# Substitutions in an antibody Fv modelled against HPr

The target is the bacterial phosphocarrier protein HPr: MTIDNQLGMHARAAARIVRLAEKAKGQVFIEKDGISVDAGSVLDILTLNCPMGCTVTVRAAMAEDKDVVESIERLIKNKFGEPE

The starting Fv, with each chain numbered sequentially: VH: QVQLVQSGAEVKKPGASVKVSCKASGYTSKHINIHWVRQAPGQGLEWMGTINLITGFPNYAQKFQGRVSMTRDTSTSTVYMELSSLRYEDTAVYYCARDEHYYDDDDEDSLYLHLAYWGQGTLVTVSS VL: QSVLTQPASVSGSPGQSITISCTGTSSDIGGYYFLSWYQQHPGKAPKLMIYEVSKRSSGVSSRFSGSKSGNTASLTISGLQAEDEADYYCFSLFSPTGAVFGGGTKLTVL

In silico complex, binder last:
């Protein structure tokens, strides 16, 4: 998944990711450049430092959380609901 | 029910290392960050960094980069903070604290992070 | 490095109201990086008083309130009591990779 919003994966974007990740039954991760962080932790997501154009992978530990992963991927594809 | 219990006081010489433990219990969340905060005698609170208890991912304050190492043991729900190359000015009480984040269902853009639960503190004295 | 600036001390008489300020150095502070307030009595761990700028932690008196304007957060204590005498700290995320406490404010009740 490519981060396409102008401000990147900043605090507001991280909050929206965490909100979705809380719905999962197991762990959900966001990965960049071989670094995997807890998608349920705002500080950890922000530590990835993902500006516009950054590429990330969303992954769940449990197969039953596939819908949560897809929801996060849609959020990213929709630029975190940001106009730009 | 959430409790953070820290290891006991330490006395160290300059140039040594210290490792302080913090055992977390009573939590139900799938994600848990434990923060380390120190306070020198008569001084303010100083954030040192955080570690995710589940993933082991750390984030260190710039001041402590290169001297601090945070690790965890998921089987005992314990995190560790190790500070190396100790100086006299590292004499302080070291606290662990657990964050809780909250978002307002009425404001989906809101994001808040706060340190709701604190350990009892561990005095580390650096002395000759 | 972000800095949260607090006055070193404030004082008030029993029954009065006082305000402790916490001012950041970045326009980012006006958004989602603010913030919580902690009370610390001598020899004790800090206690969370206010989170989300203005929400009281469980068991905290309604005499404590928080607000924000621009880059400045404020903790207001009304009806001062002797037990309010303590150190007060603000705490915020300033950047994607870090957090910071304010320098602390000693409140004296005269």
């Amino acid at each position: 998944m490519t981060i396409d919003n102008q401000l990147g994966m900043h605090a507001r974007a991280a909050a929206r990711i965490v909100r979705l990740a809380e719905k999962a039954k197991g762990q959900v991760f966001i990965e960049k450049d071989g670094i995997s962080v807890d998608a349920g932790s705002v500080l950890d997501i922000l530590t990835l430092n993902c500006p516009m154009g950054c590429t990330v992978t969303v992954r769940a530990a449990m197969a039953e959380d596939k819908d949560v992963v897809e929801s996060i991927e849609r959020l990213i594809k929709n630029k975190f609901g940001e106009p730009e | 029910q959430v409790q953070l219990v820290q290891s006991g006081a330490e006395v160290k010489k300059p140039g040594a290392s210290v490792k302080v433990s913090c055992k977390a219990s009573g939590y139900t969340s799938k994600h848990i960050n434990i923060h380390w905060v120190r306070q020198a005698p008569g001084q303010g609170l100083e954030w040192m960094g955080t570690i995710n208890l589940i993933t082991g991912f750390p984030n260190y304050a710039q001041k402590f980069q290169g001297r601090v190492s945070m690790t965890r043991d998921t089987s005992t729900s314990t995190v560790y903070m190790e500070l190396s190359s100790l100086r006299y000015e590292d004499t302080a009480v070291y606290y662990c604290a657990r964050d809780e984040h909250y978002y307002d269902d009425d404001d989906e853009d809101s994001l808040y992070l706060h340190l709701a639960y604190w350990g009892q503190g561990t005095l580390v004295t650096v002395s000759s | 490095q972000s800095v949260l600036t607090q006055p070193a001390s404030v004082s008030g008489s029993p029954g009065q109201s006082i305000t402790i300020s916490c001012t950041g150095t970045s326009s980012d502070i006006g958004g989602y990086y603010f913030l919580s307030w902690y009370q610390q009595h001598p020899g004790k761990a800090p206690k969370l008083m206010i989170y989300e700028v203005s929400k009281r932690s469980s068991g905290v008196s309604s005499r404590f309130s928080g607000s924000k304007s621009g880059n400045t957060a404020s903790l207001t204590i009304s009806g001062l009591q002797a037990e309010d005498e303590a150190d007060y700290y603000c705490f915020s995320l300033f950047s994607p990779t870090g957090a910071v406490f304010g320098g602390g404010t000693k409140l004296t009740v005269l």

All structures and binding outcomes here come from computation, and none has been measured in an experiment.

## 1. VL Y32W

VL Y32W enlarges a CDR-L1 tyrosine that only grazes target Ala11 and Arg12. The mutant scores about level with the starting design, which remains the template. The tryptophan finds no steady partner, so its larger ring seems to go unused.

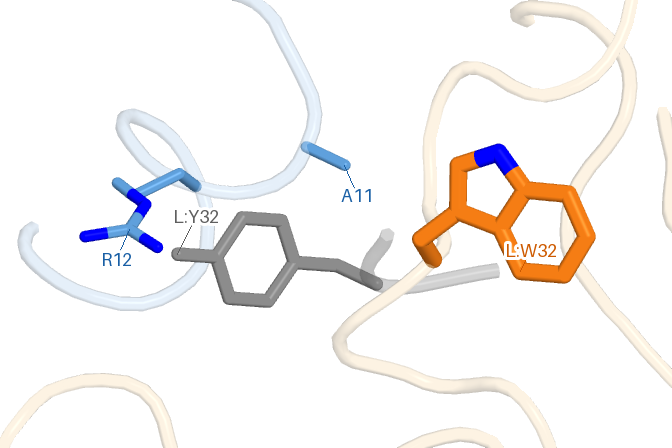
VL Y32W near target Ala11 and Arg12, with the old side chain gray, the new one orange and target residues blue. Each close-up shows one of several predicted models, with close polar atoms joined by dashes; the description keeps to bonds found in a majority of the models.

## 2. VH Y103E/L113Q and VL Y33W

In CDR-H3, VH Tyr103 rests on target Arg19 and VH Leu113 on target Leu43, while VL Tyr33 skims target Ala11. Replacing all three gives a mutant that is inferior by the score. Its placement on HPr is too uncertain to read new contacts. Making two packing residues polar is a plausible cost, but no single substitution can be blamed.

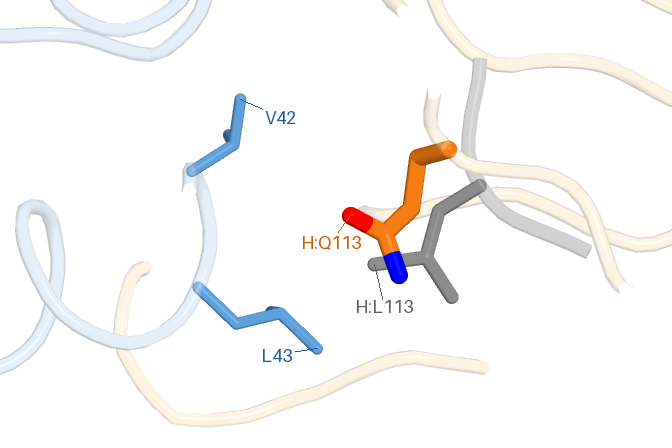
VH L113Q beside target Val42 and Leu43.

## 3. VH H101Q

VH H101Q replaces a CDR-H3 histidine that lies against target Val18 and hydrogen-bonds to target Glu22. By the score this mutant is superior, and it becomes the template.

The glutamine bonds instead to the backbone of target Gly40 and Val42, where a loop enters a helix. Its flexible amide can both donate and accept hydrogen bonds, which probably suits this exposed main chain. That apparently outweighs VH Phe57 losing contact with target Asp44 and VH Asn59 losing its bond to target Thr47.

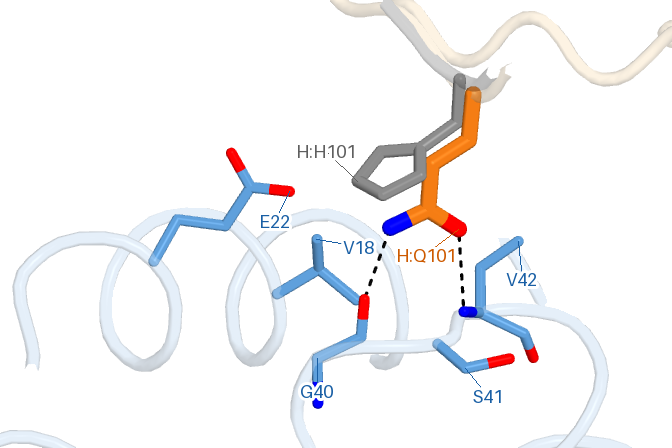
VH H101Q among target Val18, Glu22, Gly40, Ser41 and Val42.

## 4. VH F57L

VH F57L removes a CDR-H2 ring that spans target Ile35, Val37 and Thr47. The score is essentially unchanged, and the template keeps its phenylalanine. Leucine reaches only target Val37, which suggests that a smaller hydrophobic group can serve on this patch.

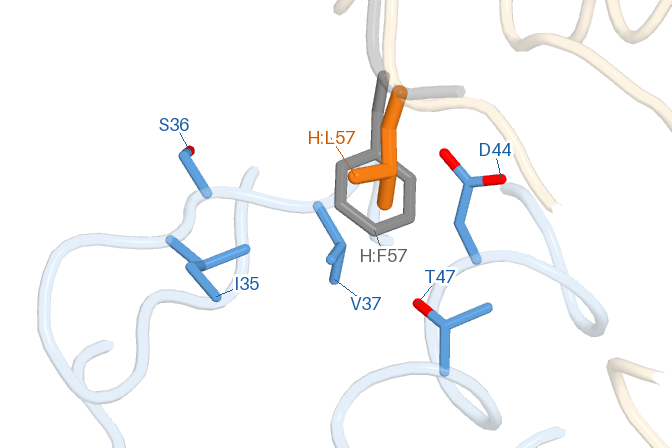
VH F57L with target Ile35, Val37, Asp44 and Thr47.

## 5. VH K30R/Q101R/Y103F/L111I

Of the residues replaced here, VH Lys30 bonds to the backbone of target Glu22 and Ala24 and touches Gly26, and VH Gln101 bonds to that of target Gly40 and Val42. VH Tyr103 meets target Arg19, and VH Leu111 covers target Ala15 and Val42. The combination is inferior by the score and is dropped.

VH Arg30 preserves the backbone bonds, and VH Phe103 spreads across target Val18, Arg19 and Glu22. However, VH Arg101 and VH Ile111 both let go of target Val42. That may be the cost, though the substitutions are not tested separately.

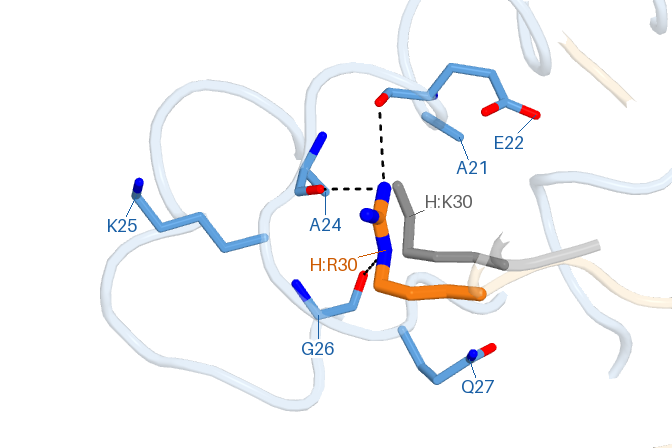
VH K30R alongside target Glu22, Ala24, Lys25 and Gly26.

## 6. VH K30R/E108P/L111V

This set again replaces VH Lys30, at target Glu22, Ala24 and Gly26, and VH Leu111, on target Ala15 and Val42. It also removes VH Glu108, which forms a salt bridge with target Arg16 and a backbone hydrogen bond with Arg19. The mutant proves superior by the score and takes over as the template.

VH Pro108 gives up the salt bridge but keeps the backbone bond, VH Val111 retains its predecessor's partners, and VH Arg30 makes only glancing contact. Elsewhere, VH Phe57 regains target Asp44 and VH Tyr103 adds target Glu22. Proline may steady the long CDR-H3, but the credit belongs to the set.

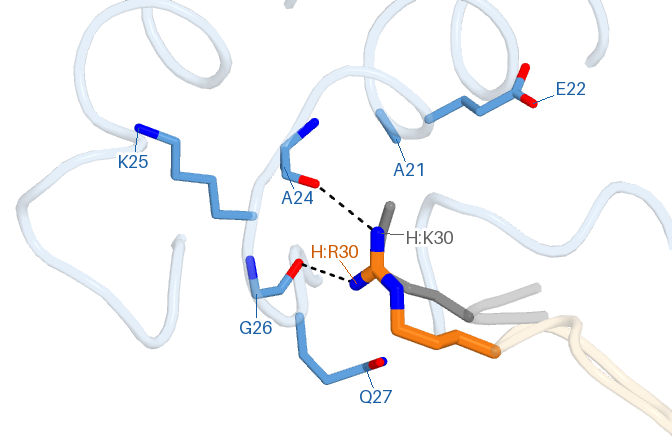
VH K30R by the target segment that includes Glu22, Ala24, Lys25 and Gly26.

## 7. VH T55I/F57N/D107G

Before these substitutions, VH Thr55 sits against target Asp38, VH Phe57 covers target Ile35, Val37, Asp44 and Thr47, and the backbone of VH Asp107 bonds to target Arg19. The score rates the mutant inferior, so the template stands.

VH Ile55 adds target Phe29 and Val37, while VH Asn57 trades the ring's packing for a bond to the backbone of target Ser36. VH Gly107 still holds target Arg19, but VH Pro108 and VH Ser110 release it. A polar residue on a hydrophobic patch and a looser CDR-H3 could both contribute.

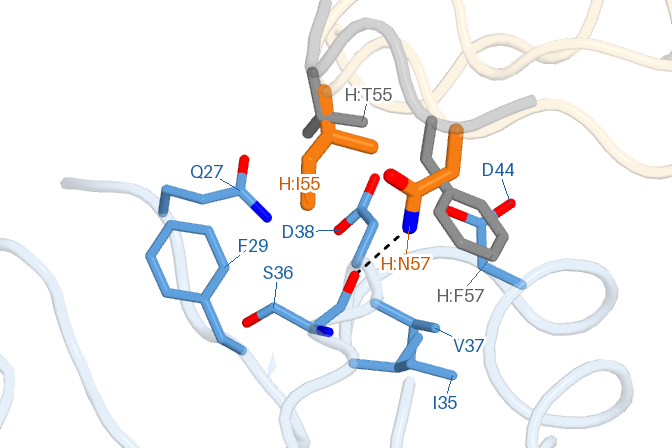
VH T55I/F57N with target Phe29, Ile35, Ser36, Val37 and Asp38.

## 8. VH R30V/H31K/F57Y/N59S

In the template, VH Arg30 brushes the target loop around Lys25, and VH His31 bonds to target Asp38 while touching Gly40. VH Phe57 covers the patch around target Val37, and VH Asn59 meets target Thr47. With all four replaced, the mutant is far inferior by the score.

VH Val30 has no stable contact, VH Tyr57 keeps only target Ile35 and Thr47, and VH Ser59 stays on target Thr47. Neither VH Lys31 nor the unchanged VH Asn52 bonds to target Asp38. Depriving that carboxylate of its partners is a likely part of the penalty.

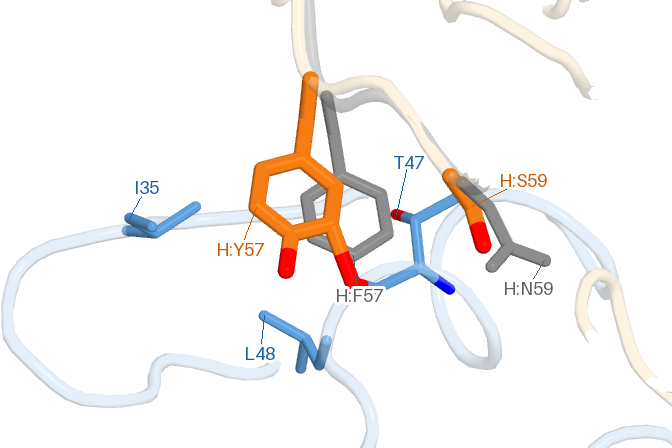
VH F57Y/N59S near target Ile35, Thr47 and Leu48, with the old binder superposed on the new pose.

## 9. VH F57W/Q101E/Y103I and VL P96A

These substitutions affect VH Phe57 on the target's Val37 patch, VH Gln101 at target Gly40 and Val42, VH Tyr103 across target Val18, Arg19 and Glu22, and VL Pro96 against target Asn49. By the score, the result is inferior by a wide margin.

VH Glu101 loses the bond to target Gly40, VH Ile103 loses target Val18, VH Trp57 shifts to target Ser36 and Val37, and VL Ala96 meets target Leu46. Charged glutamate cannot donate a hydrogen bond as glutamine does, which may matter, although the altered packing could matter as much.

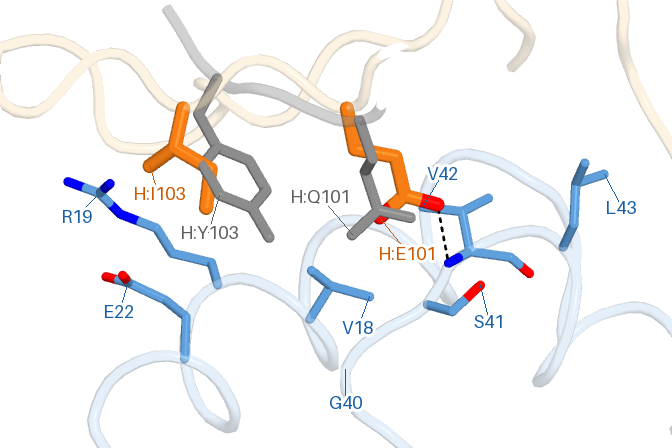
VH Q101E/Y103I with target Val18, Arg19, Glu22, Gly40 and Val42.

## 10. VH D104S

VH D104S removes a CDR-H3 carboxylate from a residue that hardly reaches target Arg19. The mutant is inferior by the score. The serine gains a backbone hydrogen bond to that arginine, so the contacts do not explain the result. Perhaps the aspartate helps through longer-range attraction to the target's arginine-rich helix.

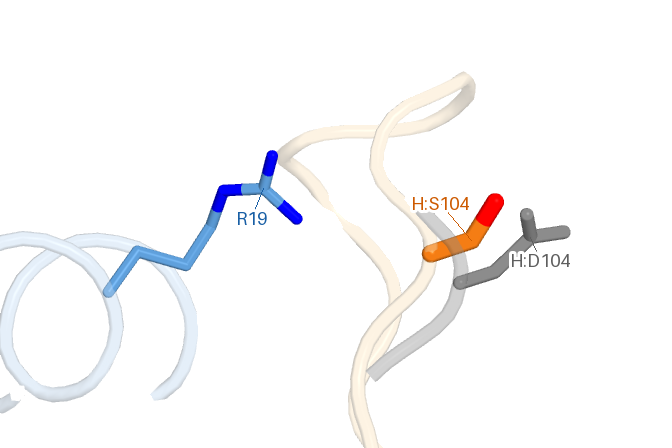
VH D104S next to target Arg19.

## 11. VH T55R

VH T55R puts a long cation in place of a small residue resting on target Asp38. The score places this mutant far inferior to the template.

The arginine stays against target Asp38 and forms a salt bridge with target Asp44. Meanwhile VH Asn33 loses its bonds to target Ser41 and Asp44, and VH Asn52 its bond to target Asp38. The new ion pair appears to disrupt a polar network worth much more than itself.

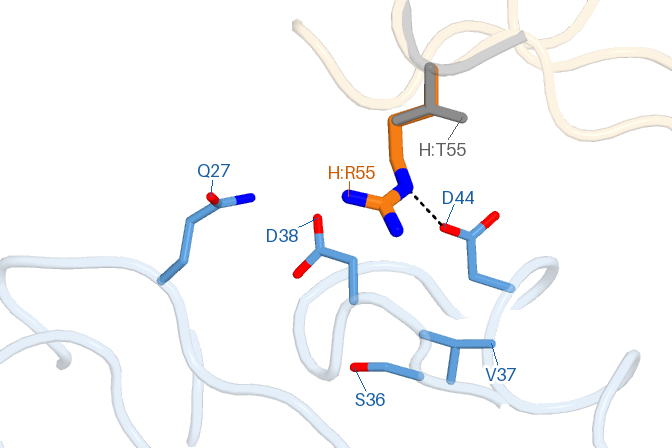
VH T55R near target Asp38 and Asp44, with the old binder superposed on the new pose.

## 12. VH R30E

VH R30E reverses the charge of a residue in light contact with target Glu22, Ala24, Lys25 and Gly26. This mutant is greatly inferior by the score. The glutamate just reaches target Asp38, and VH Phe57 slips off target Asp44. Such small contact changes hardly explain the drop, but repulsion from target Glu22 and Asp38 might.

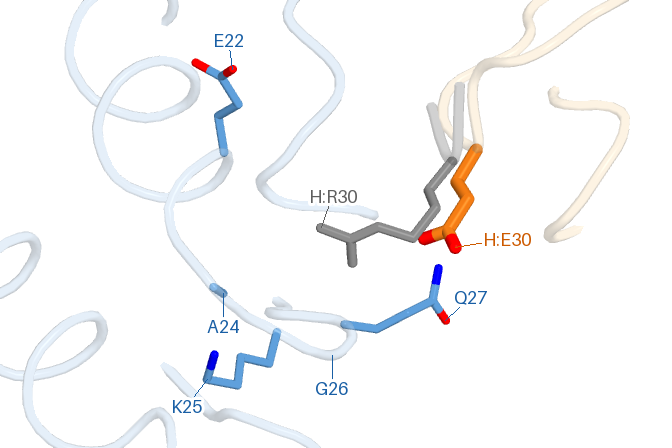
VH R30E beside target Glu22, Ala24, Lys25, Gly26 and Gln27.

## 13. VH D99N/S110T and VL G31Y/T97E

Among the residues replaced, VH Asp99 grazes target Leu43 and the backbone of VH Ser110 bonds to target Arg19. VL Gly31 and VL Thr97 have no consistent target contact. The mutant is superior by the score, and all four substitutions pass into the template.

VH Asn99 and VH Thr110 repeat the old contacts, and neither new VL residue engages HPr steadily. The contacts leave the gain unexplained, though loop shape or electrostatics could be involved.

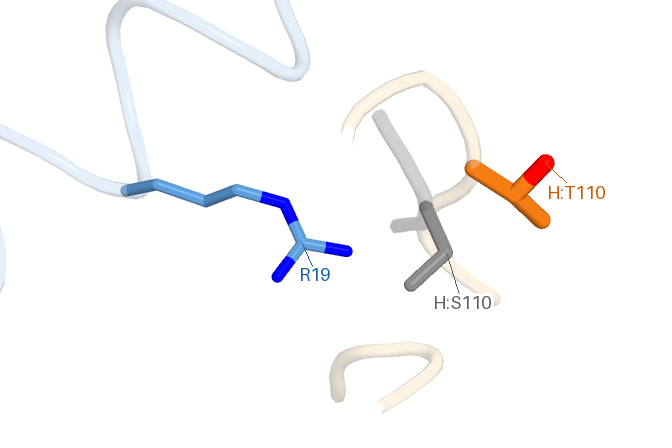
VH S110T next to target Arg19.

## 14. VH F57L/L113D and VL P96I

Here VH Phe57 starts on target Ile35, Val37, Asp44 and Thr47, VH Leu113 on target Val42 and Leu43, and VL Pro96 without a steady partner. Substituting them leaves the mutant inferior by the score, and it is set aside.

VH Leu57 touches only target Ile35, VH Asp113 only target Val42, and VL Ile96 nothing consistently. Since VH F57L alone is neutral on an earlier template, suspicion falls on the carboxylate facing a hydrophobic surface, though this is not isolated.

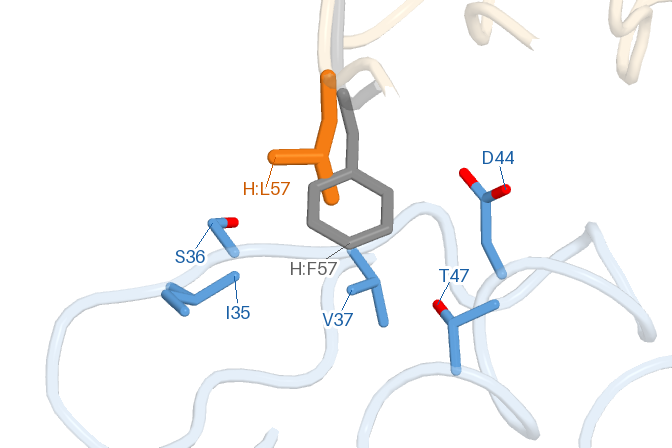
VH F57L over target Ile35, Ser36, Val37, Asp44 and Thr47.

## 15. VH N33H/F57L and VL Y33D

This mutant changes VH Asn33, which bonds to target Ser41 and Asp44, VH Phe57 on the target's Val37 patch, and VL Tyr33 against target Ala11. By the score it is inferior to the template.

VH His33 keeps the bond to target Asp44 and meets Leu43, but loses Ser41. VH Leu57 merely skims target Ser36, VL Asp33 has no steady contact, and VH Asp107 and VH Pro108 lose their backbone bonds to target Arg19. The cost may well be spread over these sites.

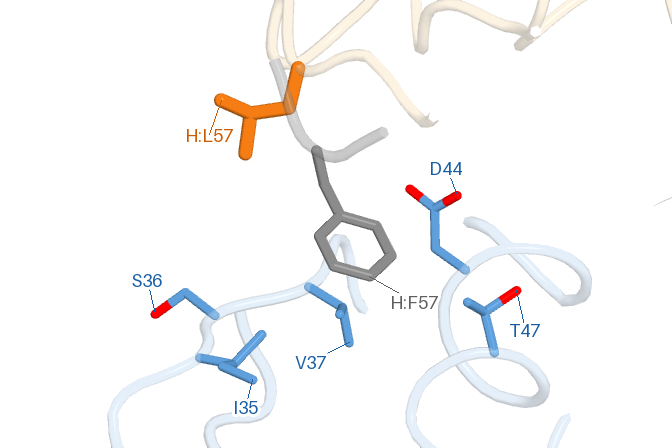
VH F57L in the region of target Ile35, Ser36 and Val37.

## The resulting design and what HPr favors

The best design is mutant 13, carrying VH K30R/D99N/H101Q/E108P/S110T/L111V and VL G31Y/T97E: VH: QVQLVQSGAEVKKPGASVKVSCKASGYTSRHINIHWVRQAPGQGLEWMGTINLITGFPNYAQKFQGRVSMTRDTSTSTVYMELSSLRYEDTAVYYCARNEQYYDDDDPDTVYLHLAYWGQGTLVTVSS VL: QSVLTQPASVSGSPGQSITISCTGTSSDIGYYYFLSWYQQHPGKAPKLMIYEVSKRSSGVSSRFSGSKSGNTASLTISGLQAEDEADYYCFSLFSPEGAVFGGGTKLTVL

It is far superior to the starting Fv by the score, and its interface is predicted with moderate confidence.

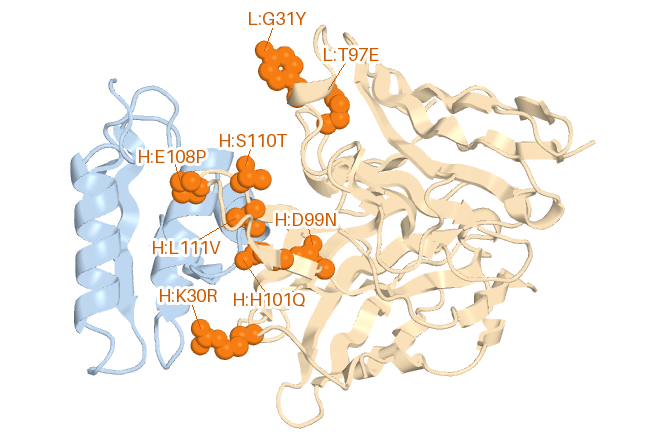
The final complex, with HPr pale blue, the Fv pale orange and side chains that differ from the start as orange spheres.

The predictions favor neutral hydrogen-bonding groups facing the target from Asp38 to Asp44. VH His31, Asn33 and Asn52 engage its side chains, with the compact VH Thr55 alongside. VH Gln101 engages its backbone and is the only substitution to improve predicted binding on its own.

Around that network, the models favor hydrophobic cover: VH Val111 and Leu113 over target Ala15, Val42 and Leu43, and VH Phe57 around target Val37, where leucine is tolerated as a lone change. In the final model, VH Tyr103 lies across target Val18, Arg19 and Glu22, and VL aromatics cover target Ala11 and Leu46. The target's basic helix appears to suit an acidic CDR-H3 that retains VH Asp104, pairs VH Asp109 with target Arg12 and Arg16, and offers its backbone to target Arg19.

The clearest things to avoid, by prediction, are arginine at VH 55, glutamate at VH 30 and, less severely, serine at VH 104. Combined mutants also argue, less firmly, against a charge at VH 101 or a polar residue at VH 113. Preserving the existing hydrogen-bond network is favored over adding a salt bridge at its expense.